Researcher: The target is a DUF4399 domain-containing protein from Alphaproteobacteria.

Target sequence: MRLHSLLAAPALALALSACNGSTTTEAPAPDPAVIKAEADKAVAEALAARDADAIKLHGEAGPAVYFVNLRDGQTVTSPLRVVFGVYGIGVAPALTDKPNTGHHHLLIDTELSDEEKQFAIPNDAQHMHFGGGQTEVVLDLKPGPHTLQLVFGDMNHELHKPAGIMSQKINITVQ

Starting binder: MSREEREKLAREYGSMIYFVVTSDKLDEVLSEEEIELIKRGLELFKKYRRNLSDENLEEMIRFIRENKELLEKLFELYR

Backbone model:
């Protein structure tokens, strides 16, 4: 005899029995404030664990973007393969309304102005947009000195608050 | 629409307008009239972002409502 196994009616019967069984020995519903406090604590612990892993792997907490295959001062040839790194935040296409995500922009021979940092990242040959969530590109660069910098954009092509997620600007020389 | 919803709308459309206006070869995608219109939208967005008053927000929202068809086209073209 298993009266409570009947109750588990895992689908429709659950919905039907929920309200009129108020005289049952059901456990009290958790306090909404306790539920929120437990959720907030779980989020804080997950973020701390993520930061600890990032420090172990990268020497610093995130979020961050970086060049996987390039270093400051490097001499390279064109066409140049550039691989984009990210940690501590997810990659999603532009216009995706999902927290803790973004996509790469690549600055070539330029840097963001104060205005651009307040509004949106430009979309031109010196501000390449990877709105599909692409993580690499092949560049055709003229011989000589160049600068490269990665910038992460949010769903609206803006910098993440409060200060943006940007790589160091690296100097390369194309032979 | 709540103020919060209007602020979200102004940010989303305004940021898209900024992104579009800075794009290369804009005259190959939009007519001269469309370009002038979104440049006016950009000025309204900049005004709002520099001064977050109710008046500036409503001016931006009015622009979005009046030009909804064009602005939806831009979201499709500049994904």
């Amino acid at each position: 005899m298993r009266l409570h196994s009947l109750l588990a009616a895992p689908a429709l019967a659950l919905a039907l029995s929920a309200c009129n069984g108020s005289t049952t020995t059901e456990a009290p519903a958790p306090d909404p404030a306790v539920i929120k406090a437990e959720a907030d604590k779980a989020v804080a612990e997950a973020l701390a664990a993520r930061d600890a892993d990032a420090i172990k792997l990268h020497g610093e907490a995130g979020p961050a973007v970086y060049f996987v295959n390039l270093r400051d001062g490097q001499t390279v040839t064109s066409p140049l393969r550039v691989v984009f790194g990210v940690y501590g935040i997810g990659v999603a296409p532009a216009l995706t309304d999902k927290p803790n995500t973004g996509h790469h922009h690549l600055l070539i021979d330029t840097e963001l102005s104060d205005e651009e940092k307040q509004f949106a990242i430009p979309n031109d040959a010196q501000h390449m947009h990877f709105g599909g969530g692409q993580t690499e590109v092949v560049l055709d660069l003229k011989p000589g000195p160049h600068t490269l910098q990665l910038v992460f954009g949010d769903m609206n092509h803006e910098l993440h608050k409060p200060a943006g997620i940007m790589s160091q600007k690296i100097n390369i020389t194309v032979q | 629409m709540s103020r919060e919803e209007r602020e979200k709308l102004a940010r989303e459309y305004g940021s898209m307008i900024y992104f579009v206006v800075t794009s290369d070869k804009l005259d190959e995608v939009l007519s001269e009239e469309e370009i002038e219109l979104i440049k006016r939208g950009l000025e309204l967005f900049k005004k709002y972002r520099r001064n977050l008053s109710d008046e500036n927000l409503e001016e931006m929202i009015r622009f979005i409502r009046e030009n909804k068809e064009l602005l939806e086209k831009l979201f499709e073209l500049y994904r």

Modeller: All structures and binding effects here are computed estimates, untested by experiment.

Researcher: Does changing binder tyrosine 18 to histidine and threonine 22 to alanine hold the target more firmly?

Modeller: No, less firmly, the predictions say. His18 still packs on target Phe119 and Ala120 but loses tyrosine's hydrogen bond to Glu115. Ala22 stays against target Pro122, bonding to Asn123 through backbone alone. Either substitution could be responsible, and the starting binder remains the current lead.

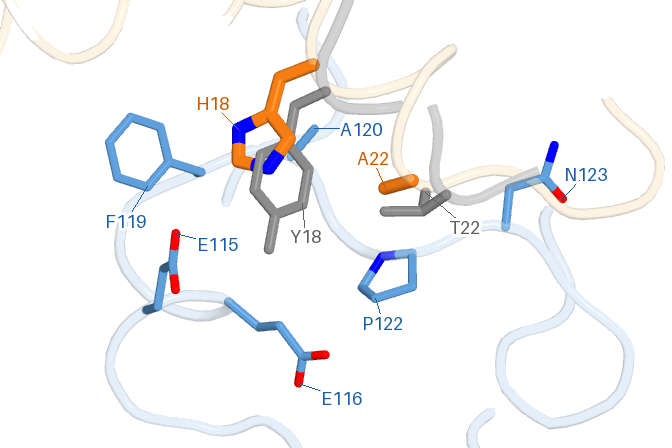
Tyrosine 18 to histidine and threonine 22 to alanine near target Glu115, Phe119 and Asn123, with old side chains gray, new ones orange and target residues blue. The close-ups each come from a single predicted structure, whose polar contacts are dashed; a bond that most other predictions lack is treated as absent in the text.

Researcher: Is lysine 46 to arginine with arginine 49 to proline better, worse or the same?

Modeller: Far worse, as modelled. Arg46 keeps the salt bridge to target Glu115 but leaves Phe119. Pro49 only grazes that ring and loses arginine's links to target Glu158 and the Gln118 backbone. Proline may also distort the binder's second helix.

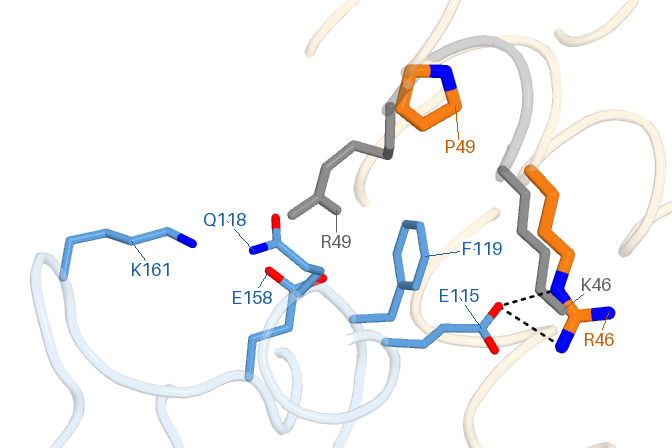
Lysine 46 to arginine and arginine 49 to proline near target Glu115, Phe119 and Glu158.

Researcher: Classify the effect of lysine 46 to phenylalanine with arginine 49 to tyrosine.

Modeller: Predicted binding is greatly decreased. Both rings pack on target Phe119, and Tyr49 hydrogen-bonds to Gln118, but the salt bridges to Glu115 and Glu158 disappear. Aromatic packing apparently cannot replace the charges here.

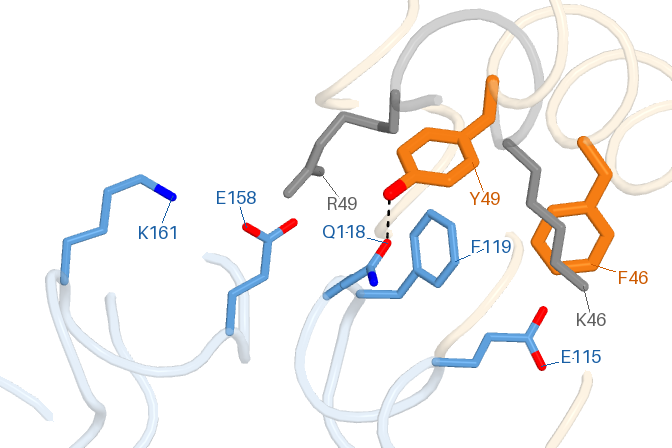
Lysine 46 to phenylalanine and arginine 49 to tyrosine near target Glu115, Phe119 and Glu158.

Researcher: Characterise the outcome of serine 15 to glycine with phenylalanine 45 to tryptophan.

Modeller: Impaired binding is predicted. Glycine gives up serine's packing on target Asn156 and Glu158, and its hydrogen bond to the latter. Trp45, though larger, merely brushes target Phe119, where phenylalanine packed.

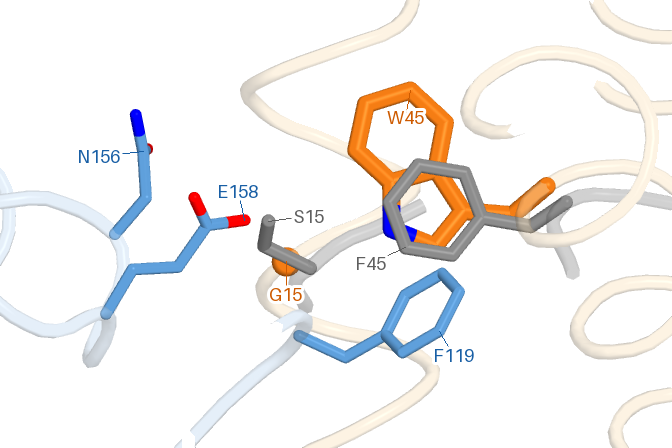
Serine 15 to glycine and phenylalanine 45 to tryptophan near target Phe119, Asn156 and Glu158.

Researcher: Does tyrosine 18 to histidine with phenylalanine 75 to lysine make a stronger binder?

Modeller: Yes, stronger by prediction, and it becomes the current lead. His18 again loses the bond to target Glu115, so that bond seems dispensable. Lys75, in the third helix, packs on target Leu95 as phenylalanine did. Binder Phe19 gains target Ala120 and binder Arg79 bonds to the Ala94 backbone, but other contacts are lost, leaving the gain only partly explained.

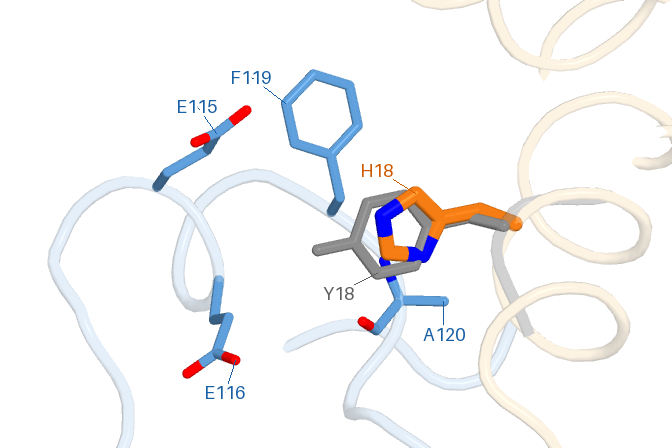
Tyrosine 18 to histidine near target Glu115, Phe119 and Ala120.

Researcher: Does phenylalanine 19 to glutamine with phenylalanine 45 to arginine hold the target more firmly than the current lead?

Modeller: No, far less firmly in the predictions, which cannot place the binder reliably. Phe19 lay against target Ala120, Asn123, His129 and His157, and Phe45 against Phe119. Flexible polar side chains plausibly remove too much hydrophobic packing.

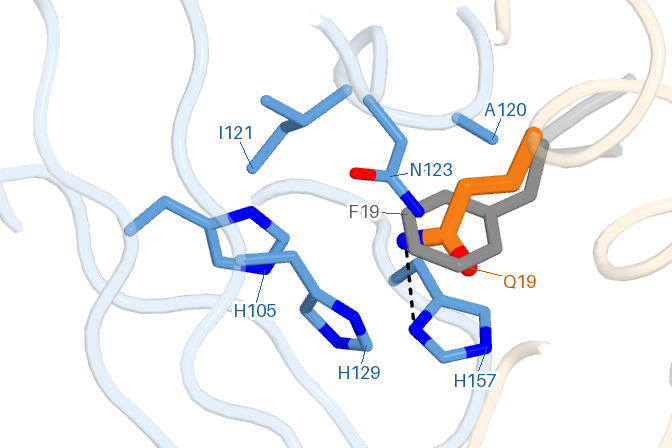
Phenylalanine 19 to glutamine near target Ala120, Asn123, His129 and His157.

Researcher: How does phenylalanine 45 to methionine with arginine 50 to isoleucine compare?

Modeller: It is predicted to be far worse. Met45 still packs on target Phe119, and position 50 has no stable contact before or after. Binder Lys75 and Arg79 lose their hold on target Leu95 and Ala94. A ring at 45 may matter, but the contacts don't explain so large a drop.

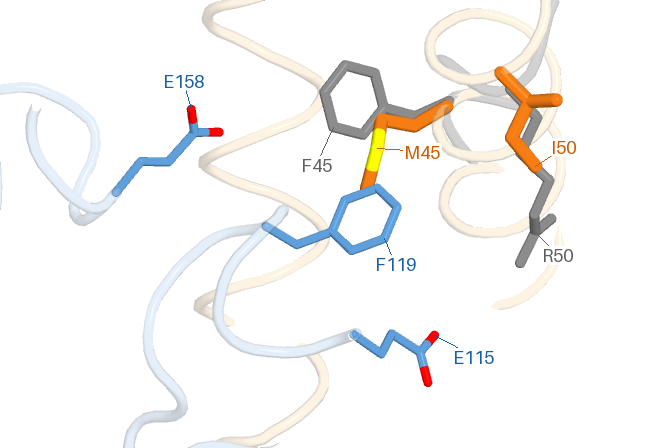
Phenylalanine 45 to methionine and arginine 50 to isoleucine near target Glu115, Phe119 and Glu158.

Researcher: What is the effect of glutamate 12 to aspartate with phenylalanine 45 to tyrosine?

Modeller: Computed binding is increased, making this the current lead. The shorter Asp12 hydrogen-bonds to target Asn156, which glutamate only skimmed, while Tyr45 keeps a ring on target Phe119. Binder Ser23 and Asp24 also regain hydrogen bonds to target Asn123. Neither substitution can take sole credit.

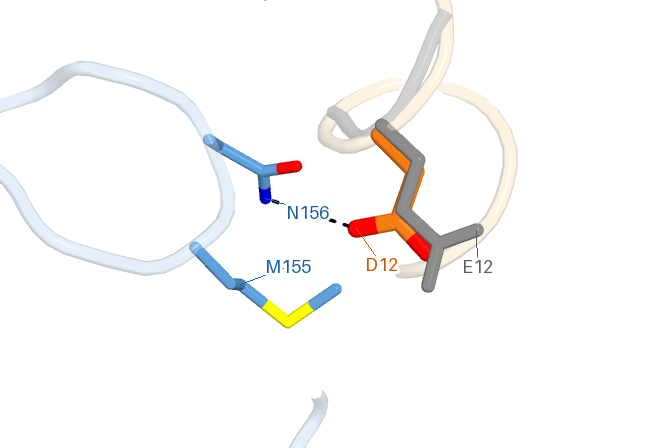
Glutamate 12 to aspartate near target Met155 and Asn156.

Researcher: Characterise lysine 8 to alanine with aspartate 24 to arginine.

Modeller: Binding is expected to be greatly impaired. Ala8 loses the salt bridge to target Asp97. Arg24, in the binder's loop, removes a like-charge pairing with target Asp124 and still packs there, but loses the hydrogen bonds to the Asn123 and Ala125 backbone.

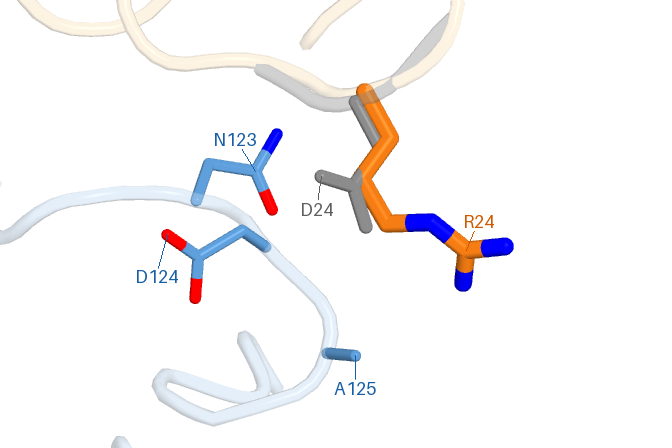
Aspartate 24 to arginine near target Asn123, Asp124 and Ala125.

Researcher: Does lysine 8 to glutamate with aspartate 24 to glutamate bind more strongly?

Modeller: No, it is modelled as far weaker. Glu24 preserves those hydrogen bonds, but Glu8 cannot pair with target Asp97. That lost salt bridge is shared with the previous design, which suggests Lys8 matters.

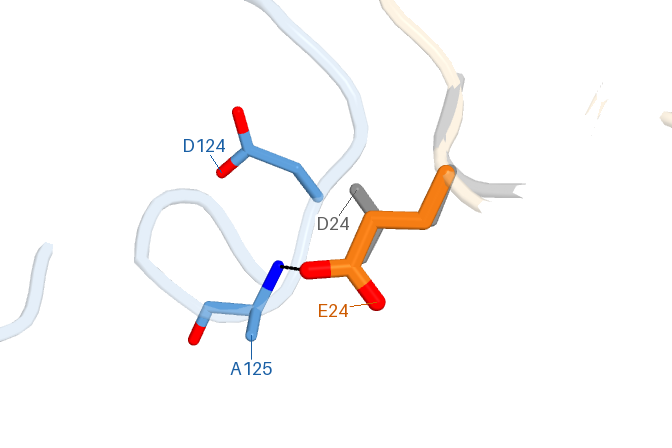
Aspartate 24 to glutamate near target Asp124 and Ala125.

Researcher: Does arginine 11 to lysine with tyrosine 45 to phenylalanine give a firmer hold?

Modeller: No, the predicted hold is less firm. Either residue at 11 hardly reaches target Asn156, and either ring at 45 packs on Phe119. Binder Ser23 and Asp24 lose their bonds to target Asn123, so tyrosine may help indirectly, though Lys11 could also be the cause.

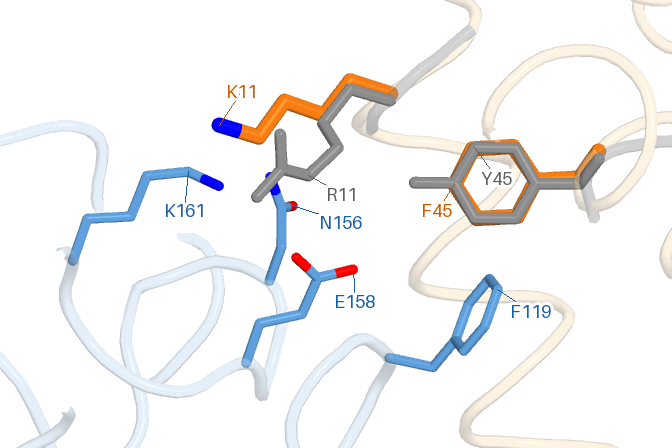
Arginine 11 to lysine and tyrosine 45 to phenylalanine near target Phe119, Asn156 and Glu158.

Researcher: Is threonine 22 to alanine with arginine 49 to lysine better or worse?

Modeller: Far worse, by prediction. Ala22 loses the packing on target Pro122. Lys49 stays on target Phe119 but, despite its charge, misses Glu158 and the Gln118 backbone. Arginine's longer, forked side chain may span these more readily.

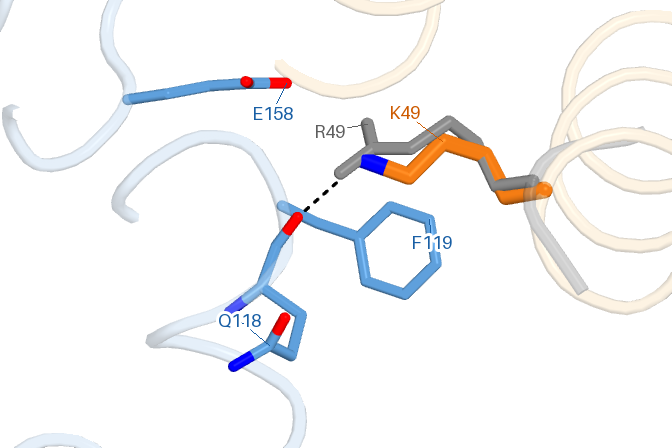
Arginine 49 to lysine near target Gln118, Phe119 and Glu158.

Researcher: Classify lysine 46 to arginine with tyrosine 78 to alanine.

Modeller: Predicted binding is about unchanged, so the current lead stays. Arg46 keeps target Phe119 but loses the Glu115 salt bridge. Tyr78 was peripheral, whereas Ala78 packs on target Leu95 and makes a backbone hydrogen bond with His157. Gains and losses may cancel.

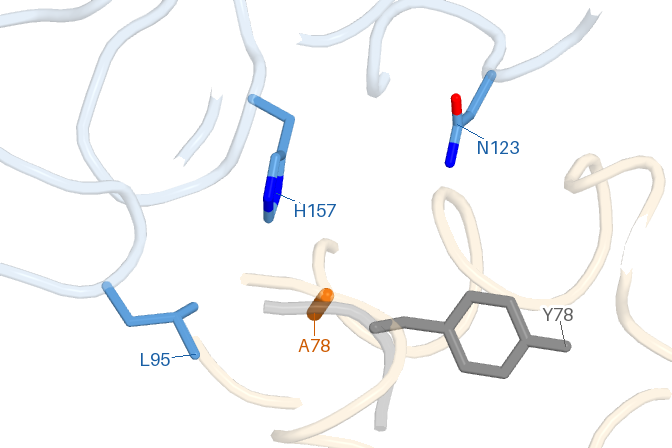
Tyrosine 78 to alanine near target Leu95, Asn123 and His157.

Researcher: What comes of aspartate 12 to asparagine with phenylalanine 19 to histidine?

Modeller: Greatly impaired binding is predicted. Asn12 keeps the bond to target Asn156. His19 adds hydrogen bonds to target His129 and the Ile121 backbone but loses Ala120, and the binder's loop loses its bonds to Asn123. The site may prefer a nonpolar ring.

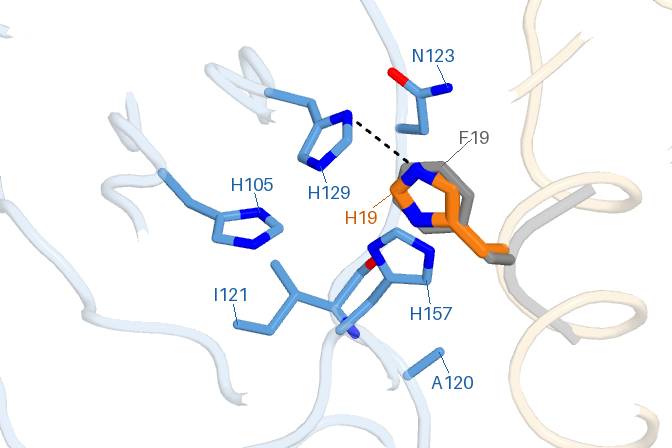
Phenylalanine 19 to histidine near target Ala120, Ile121, His129 and His157.

Researcher: Does arginine 49 to valine with tyrosine 78 to glutamine make a stronger binder?

Modeller: No, a weaker one, as computed. Val49 retains only the packing on target Phe119. Gln78 gains packing on target Leu95 and a hydrogen bond to His157, which apparently cannot offset arginine's lost polar contacts.

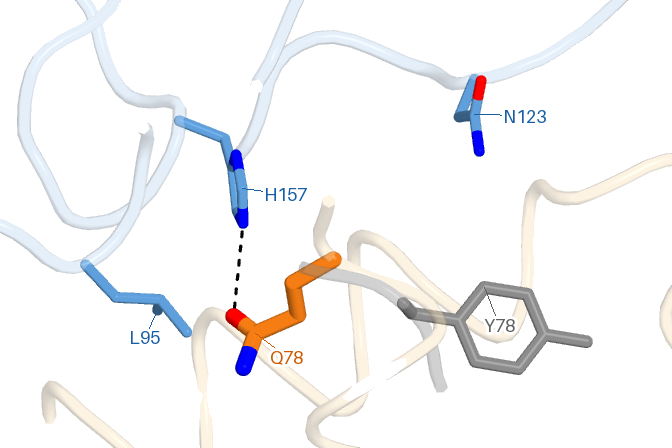
Tyrosine 78 to glutamine near target Leu95, Asn123 and His157.

Researcher: Does phenylalanine 19 to histidine with arginine 49 to lysine hold more firmly?

Modeller: No, far less firmly in the model. Here Lys49 keeps arginine's links to target Gln118, Phe119 and Glu158. His19 again bonds to target His129 and loses Ala120, while the binder's loop loses its Asn123 bonds. That points toward position 19, without clearing lysine.

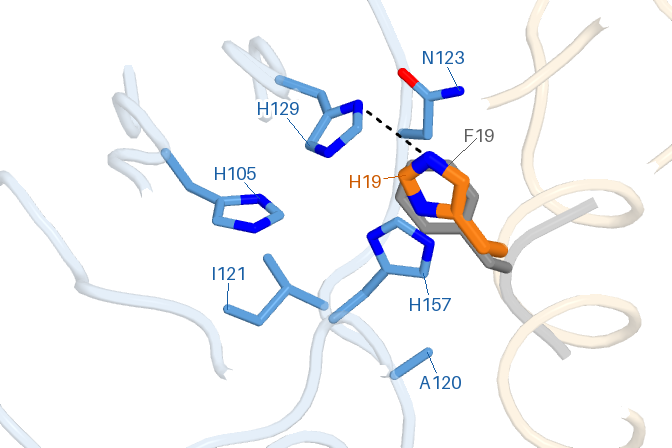
Phenylalanine 19 to histidine near target Ala120, Asn123, His129 and His157.

Researcher: Which design is best overall?

Modeller: The one carrying glutamate 12 to aspartate, tyrosine 18 to histidine, phenylalanine 45 to tyrosine and phenylalanine 75 to lysine. It is predicted to bind far better than the start, with a confidently modelled interface.

Final binder: MSREEREKLARDYGSMIHFVVTSDKLDEVLSEEEIELIKRGLELYKKYRRNLSDENLEEMIRFIRENKELLEKLKELYR

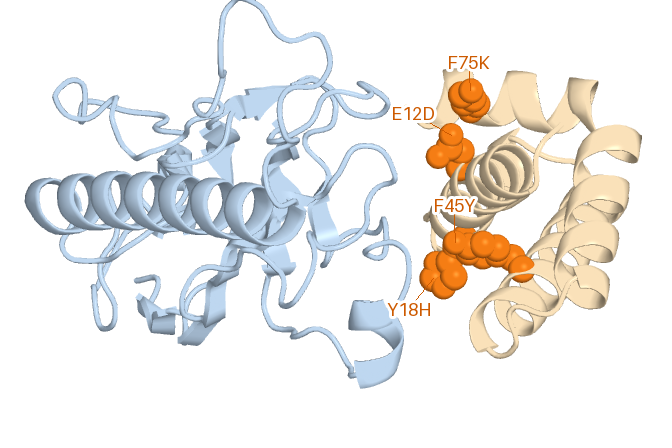
The whole final complex, with the target pale blue, the binder pale orange and the substituted side chains as orange spheres.

Researcher: What does this target want from a binder?

Modeller: The predictions favor a nonpolar ring, Phe19, against target Ala120, His129 and His157, with binder His18 and Tyr45 on target Phe119. Around these, they favor positive side chains facing the target's acids: Lys8 for Asp97, Arg49 for Glu158 and, less decisively, Lys46 for Glu115. Short polar binder residues complete the interface, with Asp12 and Ser15 at target Asn156 and Glu158, and Thr22, Ser23 and Asp24 along the target's Pro122 to Ala125 loop. Binder Lys75 rests on target Leu95.

They disfavor polar residues at binder position 19, losing the positive charge at 8, replacing Arg49, and tryptophan or non-aromatic residues at 45. Because the substitutions came in pairs, each single-position preference remains an inference.